# Nanobody mutations against a phage Holliday junction resolvase

Target, a phage Holliday junction resolvase: MKERLILKFELNRKQMINSNDRPHFHQKAKITKFLRQLAAYEGNNVLRDYFGLPYSEDKPCKVKVRIYPPTNRKYDPPNWSPTSKALFDGLTDAKIWTDDNYNVIVSTEFMHGGKSGNKNYRIELEIYEYHEILQRIVDGI

Starting nanobody (VHH): QLQLVESGGGLVQAGGSMRLSCAASRNPSKYLMGWHRQAPGKQRELVAKIYGDDPYYADSVKGRFTISRDNTKNTVYLQMNSLKVEDTAVYYCAALSYGDTYIYWGQGTQVTVSS

Computed backbone of the complex, before any changes:
Amino acid sequence: MKERLILKFELNRKQMINSNDRPHFHQKAKITKFLRQLAAYEGNNVLRDYFGLPYSEDKPCKVKVRIYPPTNRKYDPPNWSPTSKALFDGLTDAKIWTDDNYNVIVSTEFMHGGKSGNKNYRIELEIYEYHEILQRIVDGI
Amino acid sequence: QLQLVESGGGLVQAGGSMRLSCAASRNPSKYLMGWHRQAPGKQRELVAKIYGDDPYYADSVKGRFTISRDNTKNTVYLQMNSLKVEDTAVYYCAALSYGDTYIYWGQGTQVTVSS
């Protein structure tokens, strides 16, 4: 049975960066730093109870990014990629993986998760090992 | 097969120090090495782990315990300082390498902290 890492982040809108945002560079840098530090902290918390090797080129992974908005307003899940990138940098700092390049993170999937249940967003990152042979079976190749 | 043998446990007074050793049958440099413990009636829990030069510690032991290794002696250590009665447990050495889904375990060594 494959062990997966799940990280959950509750964020208000001011703590997030959408691809459609045009923030001043100082504000973008502040939000990016906050997200990176938060993800490093949460990554370290998850690792304390996890007896498993970091993801690497020898143990590549895939990531599902689930977005839980506070409302039913329609949106494009991939537009939250600037937020997820900052979170991924924090997970690199926490050594969840050796690096966040394509040799380590084979793919990232953005999807709607449902409503958050409160006035904040929730972002869930699900990280799991990629197996090329199993992926070919799933894809029918 | 990797074999792991713990030593260094025993009885110690609260506030004291103790060092556990884990002798590995092969060079542990490419393994994730860890220490787990199991108190009577409790689940086994991760205490500390190290991969390369990157140690991680459970919150309950952070600042008091130090994991290290000497690859020339095929040995991993757990230095335990400021010991508390709640640290009383059987301590197990564990190892995992890339490609393996099986964790290698030692036989355990008893640590008893008296007040």
């Amino acid at each position: 049975m494959k062990e997966r890492l799940i990280l959950k982040f509750e964020l208000n809108r001011k703590q997030m960066i959408n691809s459609n945002d045009r923030p001043h560079f100082h504000q973008k840098a502040k939000i990016t730093k906050f997200l990176r530090q938060l993800a490093a902290y949460e990554g370290n918390n998850v690792l304390r109870d996890y007896f498993g090797l970091p993801y690497s080129e020898d143990k590549p992974c895939k990531v599902k990014v689930r977005i839980y908005p506070p409302t039913n307003r329609k949106y494009d899940p991939p537009n939250w990629s600037p937020t997820s990138k900052a979170l991924f940098d924090g997970l690199t700092d926490a050594k969840i993986w050796t690096d966040d390049n394509y040799n380590v993170i084979v793919s990232t999937e953005f999807m709607h998760g449902g409503k958050s249940g409160n006035k904040n967003y929730r972002i869930e990152l699900e990280i799991y090992e990629y197996h090329e042979i199993l992926q070919r079976i799933v894809d029918g190749i | 097969q990797l074999q792991l043998v713990e030593s260094g446990g025993g009885l110690v007074q609260a506030g004291g120090s103790m060092r556990l050793s884990c002798a590995a049958s092969r060079n542990p440099s490419k393994y994730l090495m860890g220490w787990h413990r199991q108190a009577p009636g409790k689940q086994r829990e991760l205490v500390a782990k190290i991969y390369g030069d990157d140690p991680y510690y459970a919150d309950s032991v952070k600042g008091r315990f130090t994991i290290s290794r000497d690859n020339t002696k095929n040995t991993v250590y757990l230095q335990m300082n400021s010991l508390k009665v709640e640290d009383t447990a059987v301590y197990y050495c564990a190892a995992l390498s890339y490609g393996d889904t099986y964790i290698y375990w030692g036989q355990g060594t008893q640590v008893t902290v008296s007040s």

The site ran from the target's helical residues L47, R48 and D49 into a loop spanning Y50 to K59, with M1 and K95 nearby. In the starting complex, binder L32, H36, K49, A94 and I103 surrounded target F51, while binder L32, Y51 and Y98 met target L53. From the nanobody framework, L46 touched target D49, and D59 formed a salt bridge with target R48.

All structures and binding outcomes here were computed rather than measured. Numbering is sequential along each chain and follows no antibody scheme. Each candidate was built on and compared with the working design, the best sequence up to that point.

## Y51R

Binder Y51, in CDR2, lay against target L53 and P54. Its mutation to arginine was computed to be strongly unfavorable, and the starting sequence remained the working design. The candidate could not be placed on the target with confidence. A flexible, charged side chain was probably a poor substitute for a ring against these two nonpolar residues.

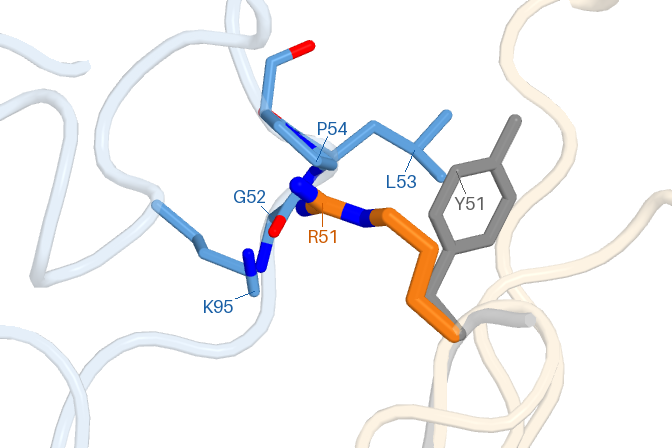
Y51R overlaid on the earlier pose near target L53 and P54, with the old side chain gray, the new one orange and target residues blue. Each close-up shows one of several predicted models, with close polar atoms joined by dashes; the description keeps to bonds found in a majority of the models.

## Y56L

Leucine replaced binder Y56, a CDR2 residue that touched target L47. The mutation was expected to help, and it entered the working design. L56 kept the contact with target L47 and also reached R48, suggesting that the smaller, branched side chain fitted this end of the helix better.

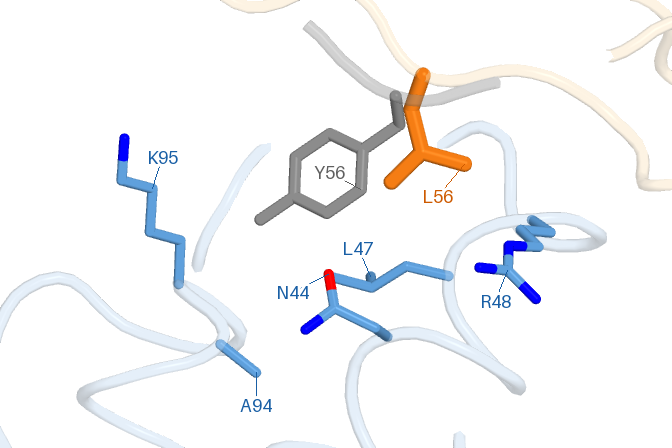
Y56L with target N44, L47, R48, A94 and K95.

## Y98V

In CDR3, binder Y98 rested on target L53, D58 and K59 and formed a hydrogen bond to the backbone of P54. Valine here was expected to hurt badly, so tyrosine stayed. No reliable binding pose emerged. Valine has no side-chain hydrogen-bonding group and was probably too short to span this stretch of loop.

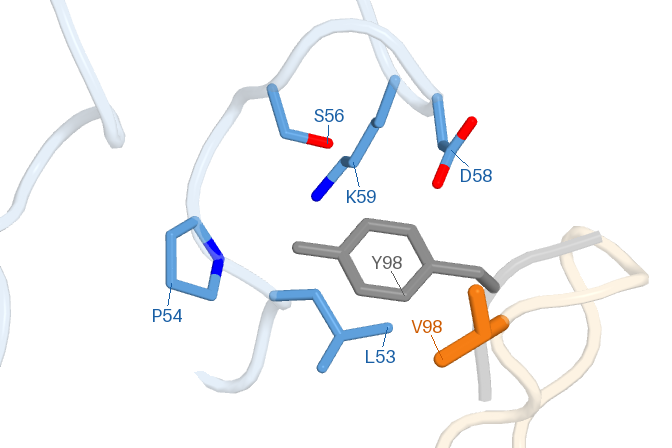
Y98V overlaid on the earlier pose, with target L53, P54, S56, D58 and K59.

## S97A

Binder S97, also in CDR3, only grazed target L53. The alanine mutation was computed to be unfavorable and was dropped. A97 made the same marginal contact, so the contacts did not explain the result. The serine hydroxyl may have helped shape CDR3.

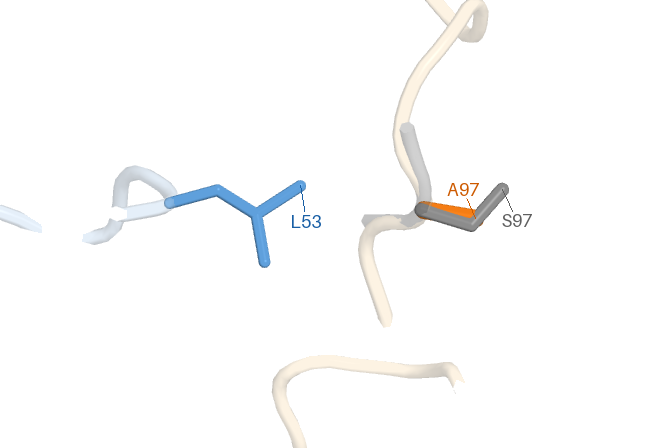
S97A beside target L53.

## K49I

Binder K49, in CDR2, formed hydrogen bonds to the backbone of target L47 and Y50 while lying against F51. Isoleucine in its place was computed to be highly unfavorable and was not kept. The prediction gave no dependable arrangement of the two proteins. Isoleucine offered nonpolar surface, but the likely problem was the missing amino group, which lets lysine donate hydrogen bonds to backbone carbonyls.

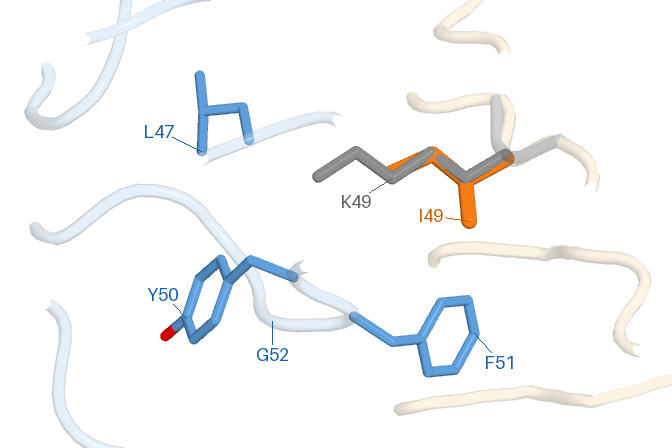
K49I on the earlier pose, with target L47, Y50, F51 and G52.

## K49R and I103V

This candidate put arginine at binder K49, the partner of the target backbone at L47 and Y50, and valine at CDR3 residue I103. Both original side chains touched target F51. The pair was expected to hurt severely, and neither mutation was retained. The binding pose became uncertain. Arginine preserved the charge, but its broader tip may not have fitted, and valine may have loosened the packing around F51. Their effects could not be separated.

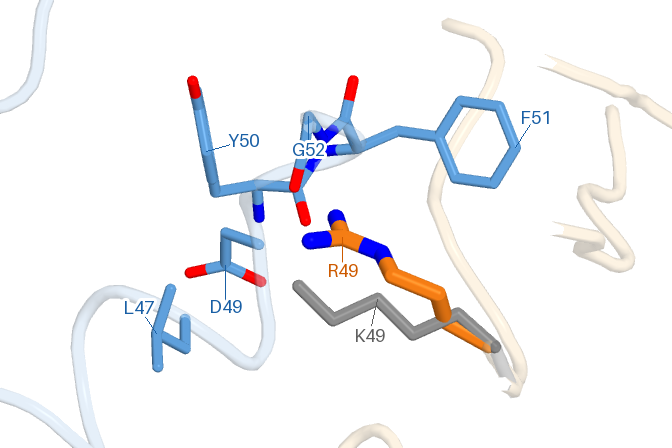
K49R on the earlier pose, with target L47, D49, Y50, F51 and G52.

## G52L

The binder's G52, a CDR2 residue with no consistent target contact, was changed to leucine. This was computed to be favorable, and G52L joined Y56L in the working design. The leucine made no consistent contact either, leaving the gain unexplained by the interface. Replacing a flexible glycine might have steadied the loop next to binder Y51.

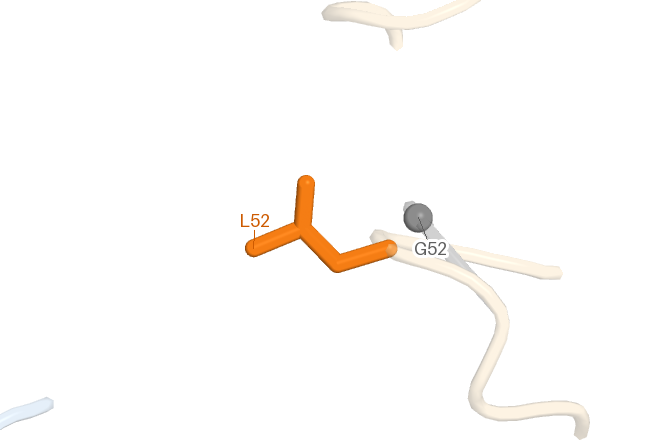
G52L in the binder, with no target residue close enough to be drawn.

## Y51V

Valine replaced the binder Y51 ring that covered target L53 and P54. The computed effect was strongly unfavorable, and the working design stood. No trustworthy pose was found. Together with Y51R, this suggested that nonpolar character alone was insufficient and that the position needed tyrosine's reach or flat face.

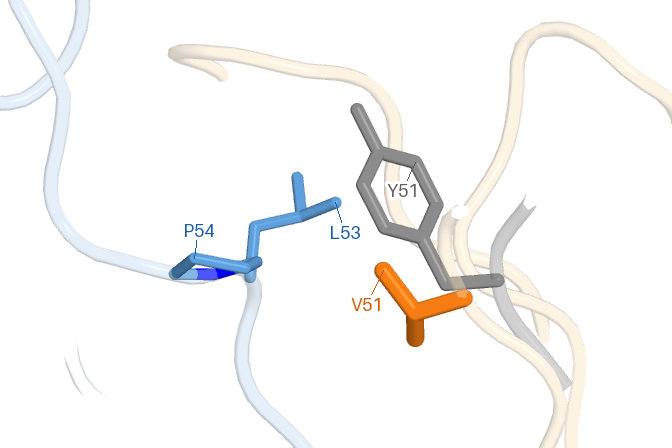
Y51V superimposed on the earlier pose beside target L53 and P54.

## K49V

Binder K49, still bonded to the backbone of target L47 and Y50 and touching F51, was mutated to valine. The change was expected to hurt greatly and was discarded. The nanobody could not be positioned reliably. As with isoleucine, a branched hydrocarbon probably could not make up for the lost hydrogen bonds.

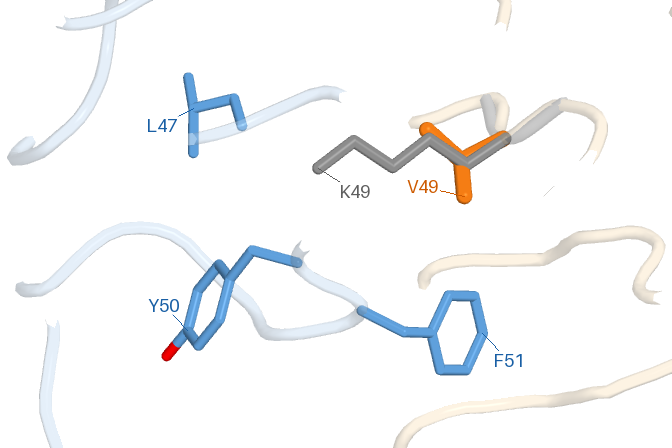
K49V on the earlier pose, with target L47, Y50 and F51.

## K49D and L96I

Aspartate replaced binder K49 at its contact with target L47, Y50 and F51, while isoleucine replaced CDR3 residue L96, which touched target M1 and L53. Together they were computed to be very unfavorable, and both were left behind. The complex had no well-defined pose. A short, negative side chain would be a poor partner for backbone carbonyls, although the altered branching at position 96 may also have contributed.

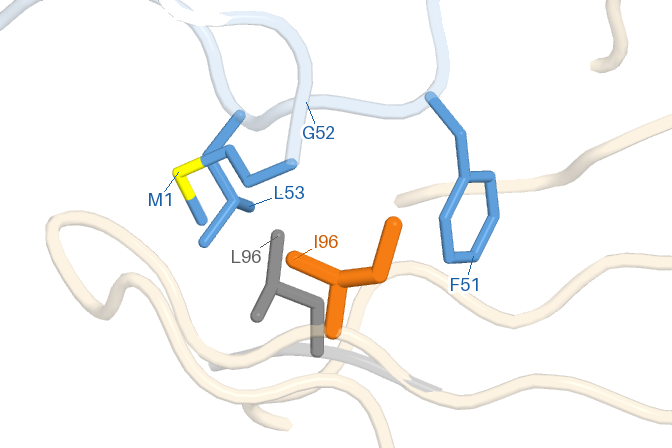
L96I overlaid on the earlier pose, with target M1, F51, G52 and L53.

## K49Y and Y51F

Two CDR2 residues changed together: K49, which engaged target L47, Y50 and F51, became tyrosine, and Y51, which met target L53 and P54, became phenylalanine. The combination was expected to hurt substantially and was not adopted. No convincing pose remained to inspect. Given the single mutations at binder position 49, losing lysine could have been enough, so the need for the Y51 hydroxyl stayed an open question.

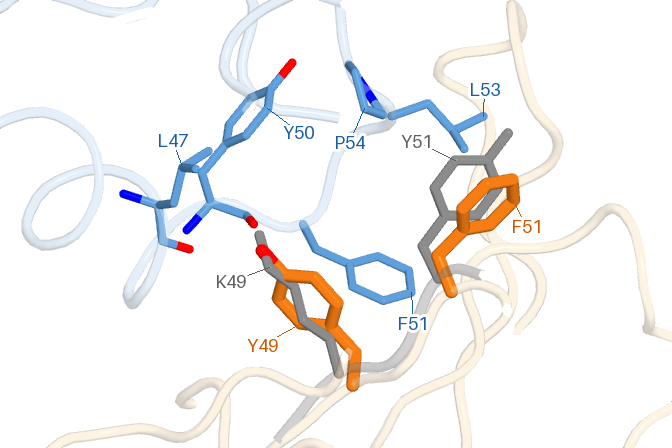
K49Y and Y51F on the earlier pose, with target L47, Y50, F51, L53 and P54.

## A94E

The binder's A94, in CDR3, sat against target F51. Glutamate there was computed to be strongly unfavorable, so alanine was retained. The candidate's placement was unresolved. A larger, charged side chain probably crowded the phenylalanine and brought an acid into nonpolar surroundings.

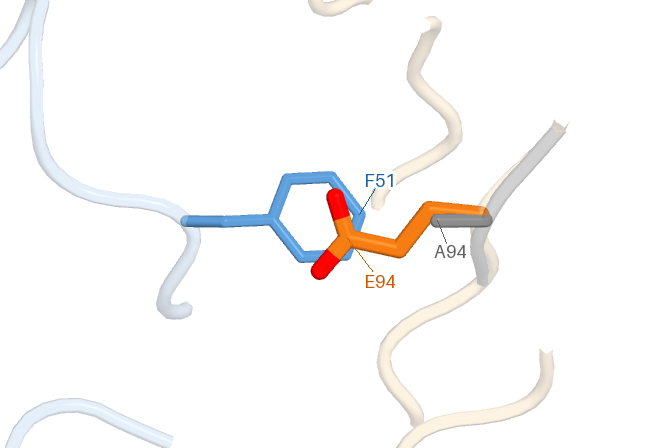
Binder A94E superimposed on the earlier pose beside target F51.

## D54T

Binder D54, in CDR2, formed a salt bridge with target K95. Exchanging it for threonine was expected to hurt, and the working design kept aspartate. T54 had no persistent contact with the target, consistent with a neutral side chain giving up a useful attraction to the lysine.

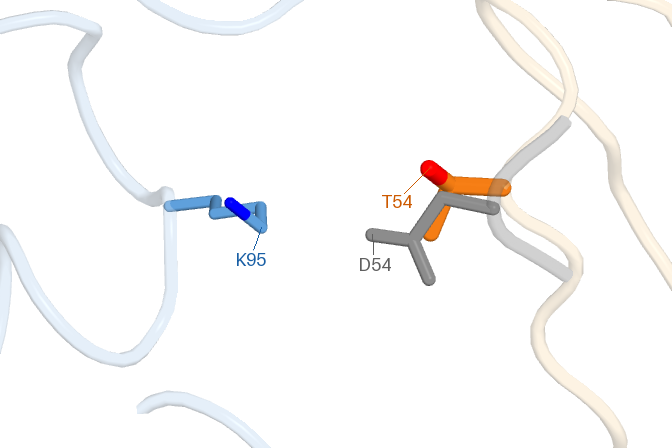
D54T beside target K95.

## L56N and L96A

This candidate changed two binder leucines: L56, against target L47 and R48, to asparagine, and L96, against target M1 and L53, to alanine. It was computed to be unfavorable, and both leucines stayed. N56 lost regular contact with the target, and A96 only brushed target F51 and L53. Reduced nonpolar packing was the likely cause, though the share of each mutation was unknown.

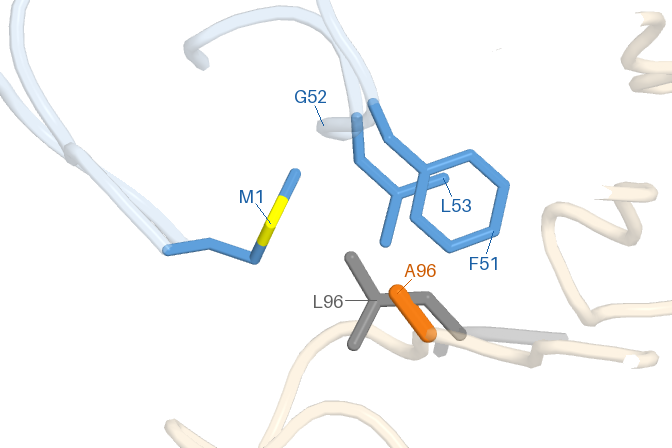
L96A with target M1, F51, G52 and L53.

## L56E and Y98A

Glutamate replaced binder L56 beside target L47 and R48. Alanine replaced binder Y98, which touched target L53, S56, D58 and K59 and bonded to the P54 backbone. These mutations were expected to hurt heavily and were set aside. No credible pose was obtained. Removing the tyrosine was a plausible cause in light of Y98V, but the charge at position 56 was not tested alone.

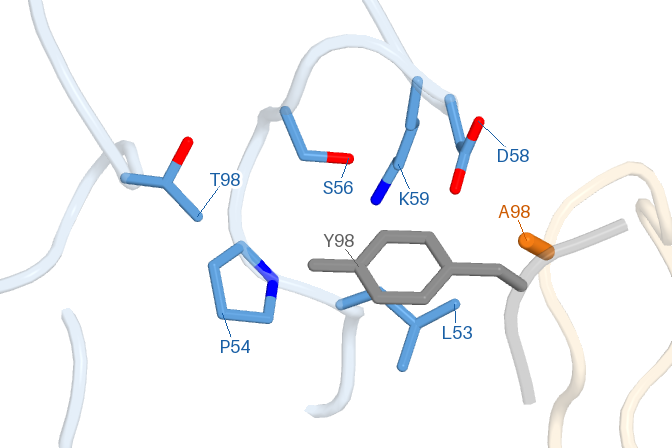
Y98A on the earlier pose, with target L53, P54, S56, D58, K59 and T98.

## P55I and Y102N

Binder P55 in CDR2 became isoleucine, and Y102 in CDR3 became asparagine. Neither original residue had a stable target contact. The pair was computed to be favorable and was carried into the working design. The new residues also lacked stable contacts, while binder L56 lost its packing with target R48 and binder L96 lost its packing with target L53. The contacts therefore did not account for the gain. A change in loop shape was possible, but neither mutation could be credited alone.

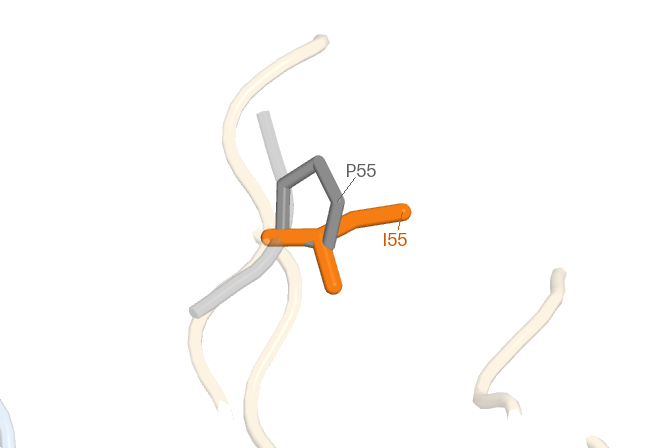
P55I in the binder, with no target residue near enough to be drawn.

## The design with G52L, P55I, Y56L and Y102N

The best design overall: QLQLVESGGGLVQAGGSMRLSCAASRNPSKYLMGWHRQAPGKQRELVAKIYLDDILYADSVKGRFTISRDNTKNTVYLQMNSLKVEDTAVYYCAALSYGDTNIYWGQGTQVTVSS

Its predicted binding was far more favorable than that of the starting nanobody, and its interface was modelled with moderate confidence. Of the four mutations, only Y56L lay in steady contact with the target.

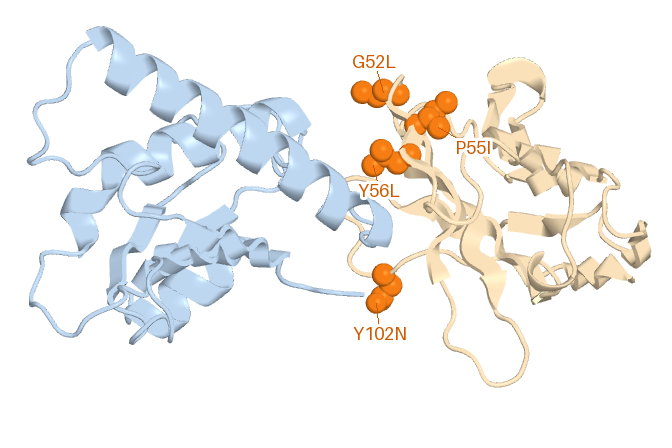
The whole final complex, with the target pale blue, the binder pale orange and side chains that differ from the start as orange spheres.

## What the predictions favored at this site

The predictions favored a binder that covered the target's nonpolar F51, L53 and P54 while forming hydrogen bonds to the adjacent backbone. Four binder positions appeared to carry this interface. Position 49 called for lysine, reaching the backbone of target L47 and Y50, and position 94 for a small side chain such as alanine beside target F51. Tyrosine was preferred at position 51, over target L53 and P54, and at position 98, where it both packed along the loop and bonded to its backbone.

Around this core, the predictions favored binder D54 opposite target K95, leucine at position 56 against target L47, and serine over alanine at position 97. Binder L52 and the combination of I55 and N102 were also favored, perhaps through loop conformation. The changes to avoid were replacing binder K49, putting small or charged residues in place of Y51, shortening Y98, and introducing bulk with charge beside target F51.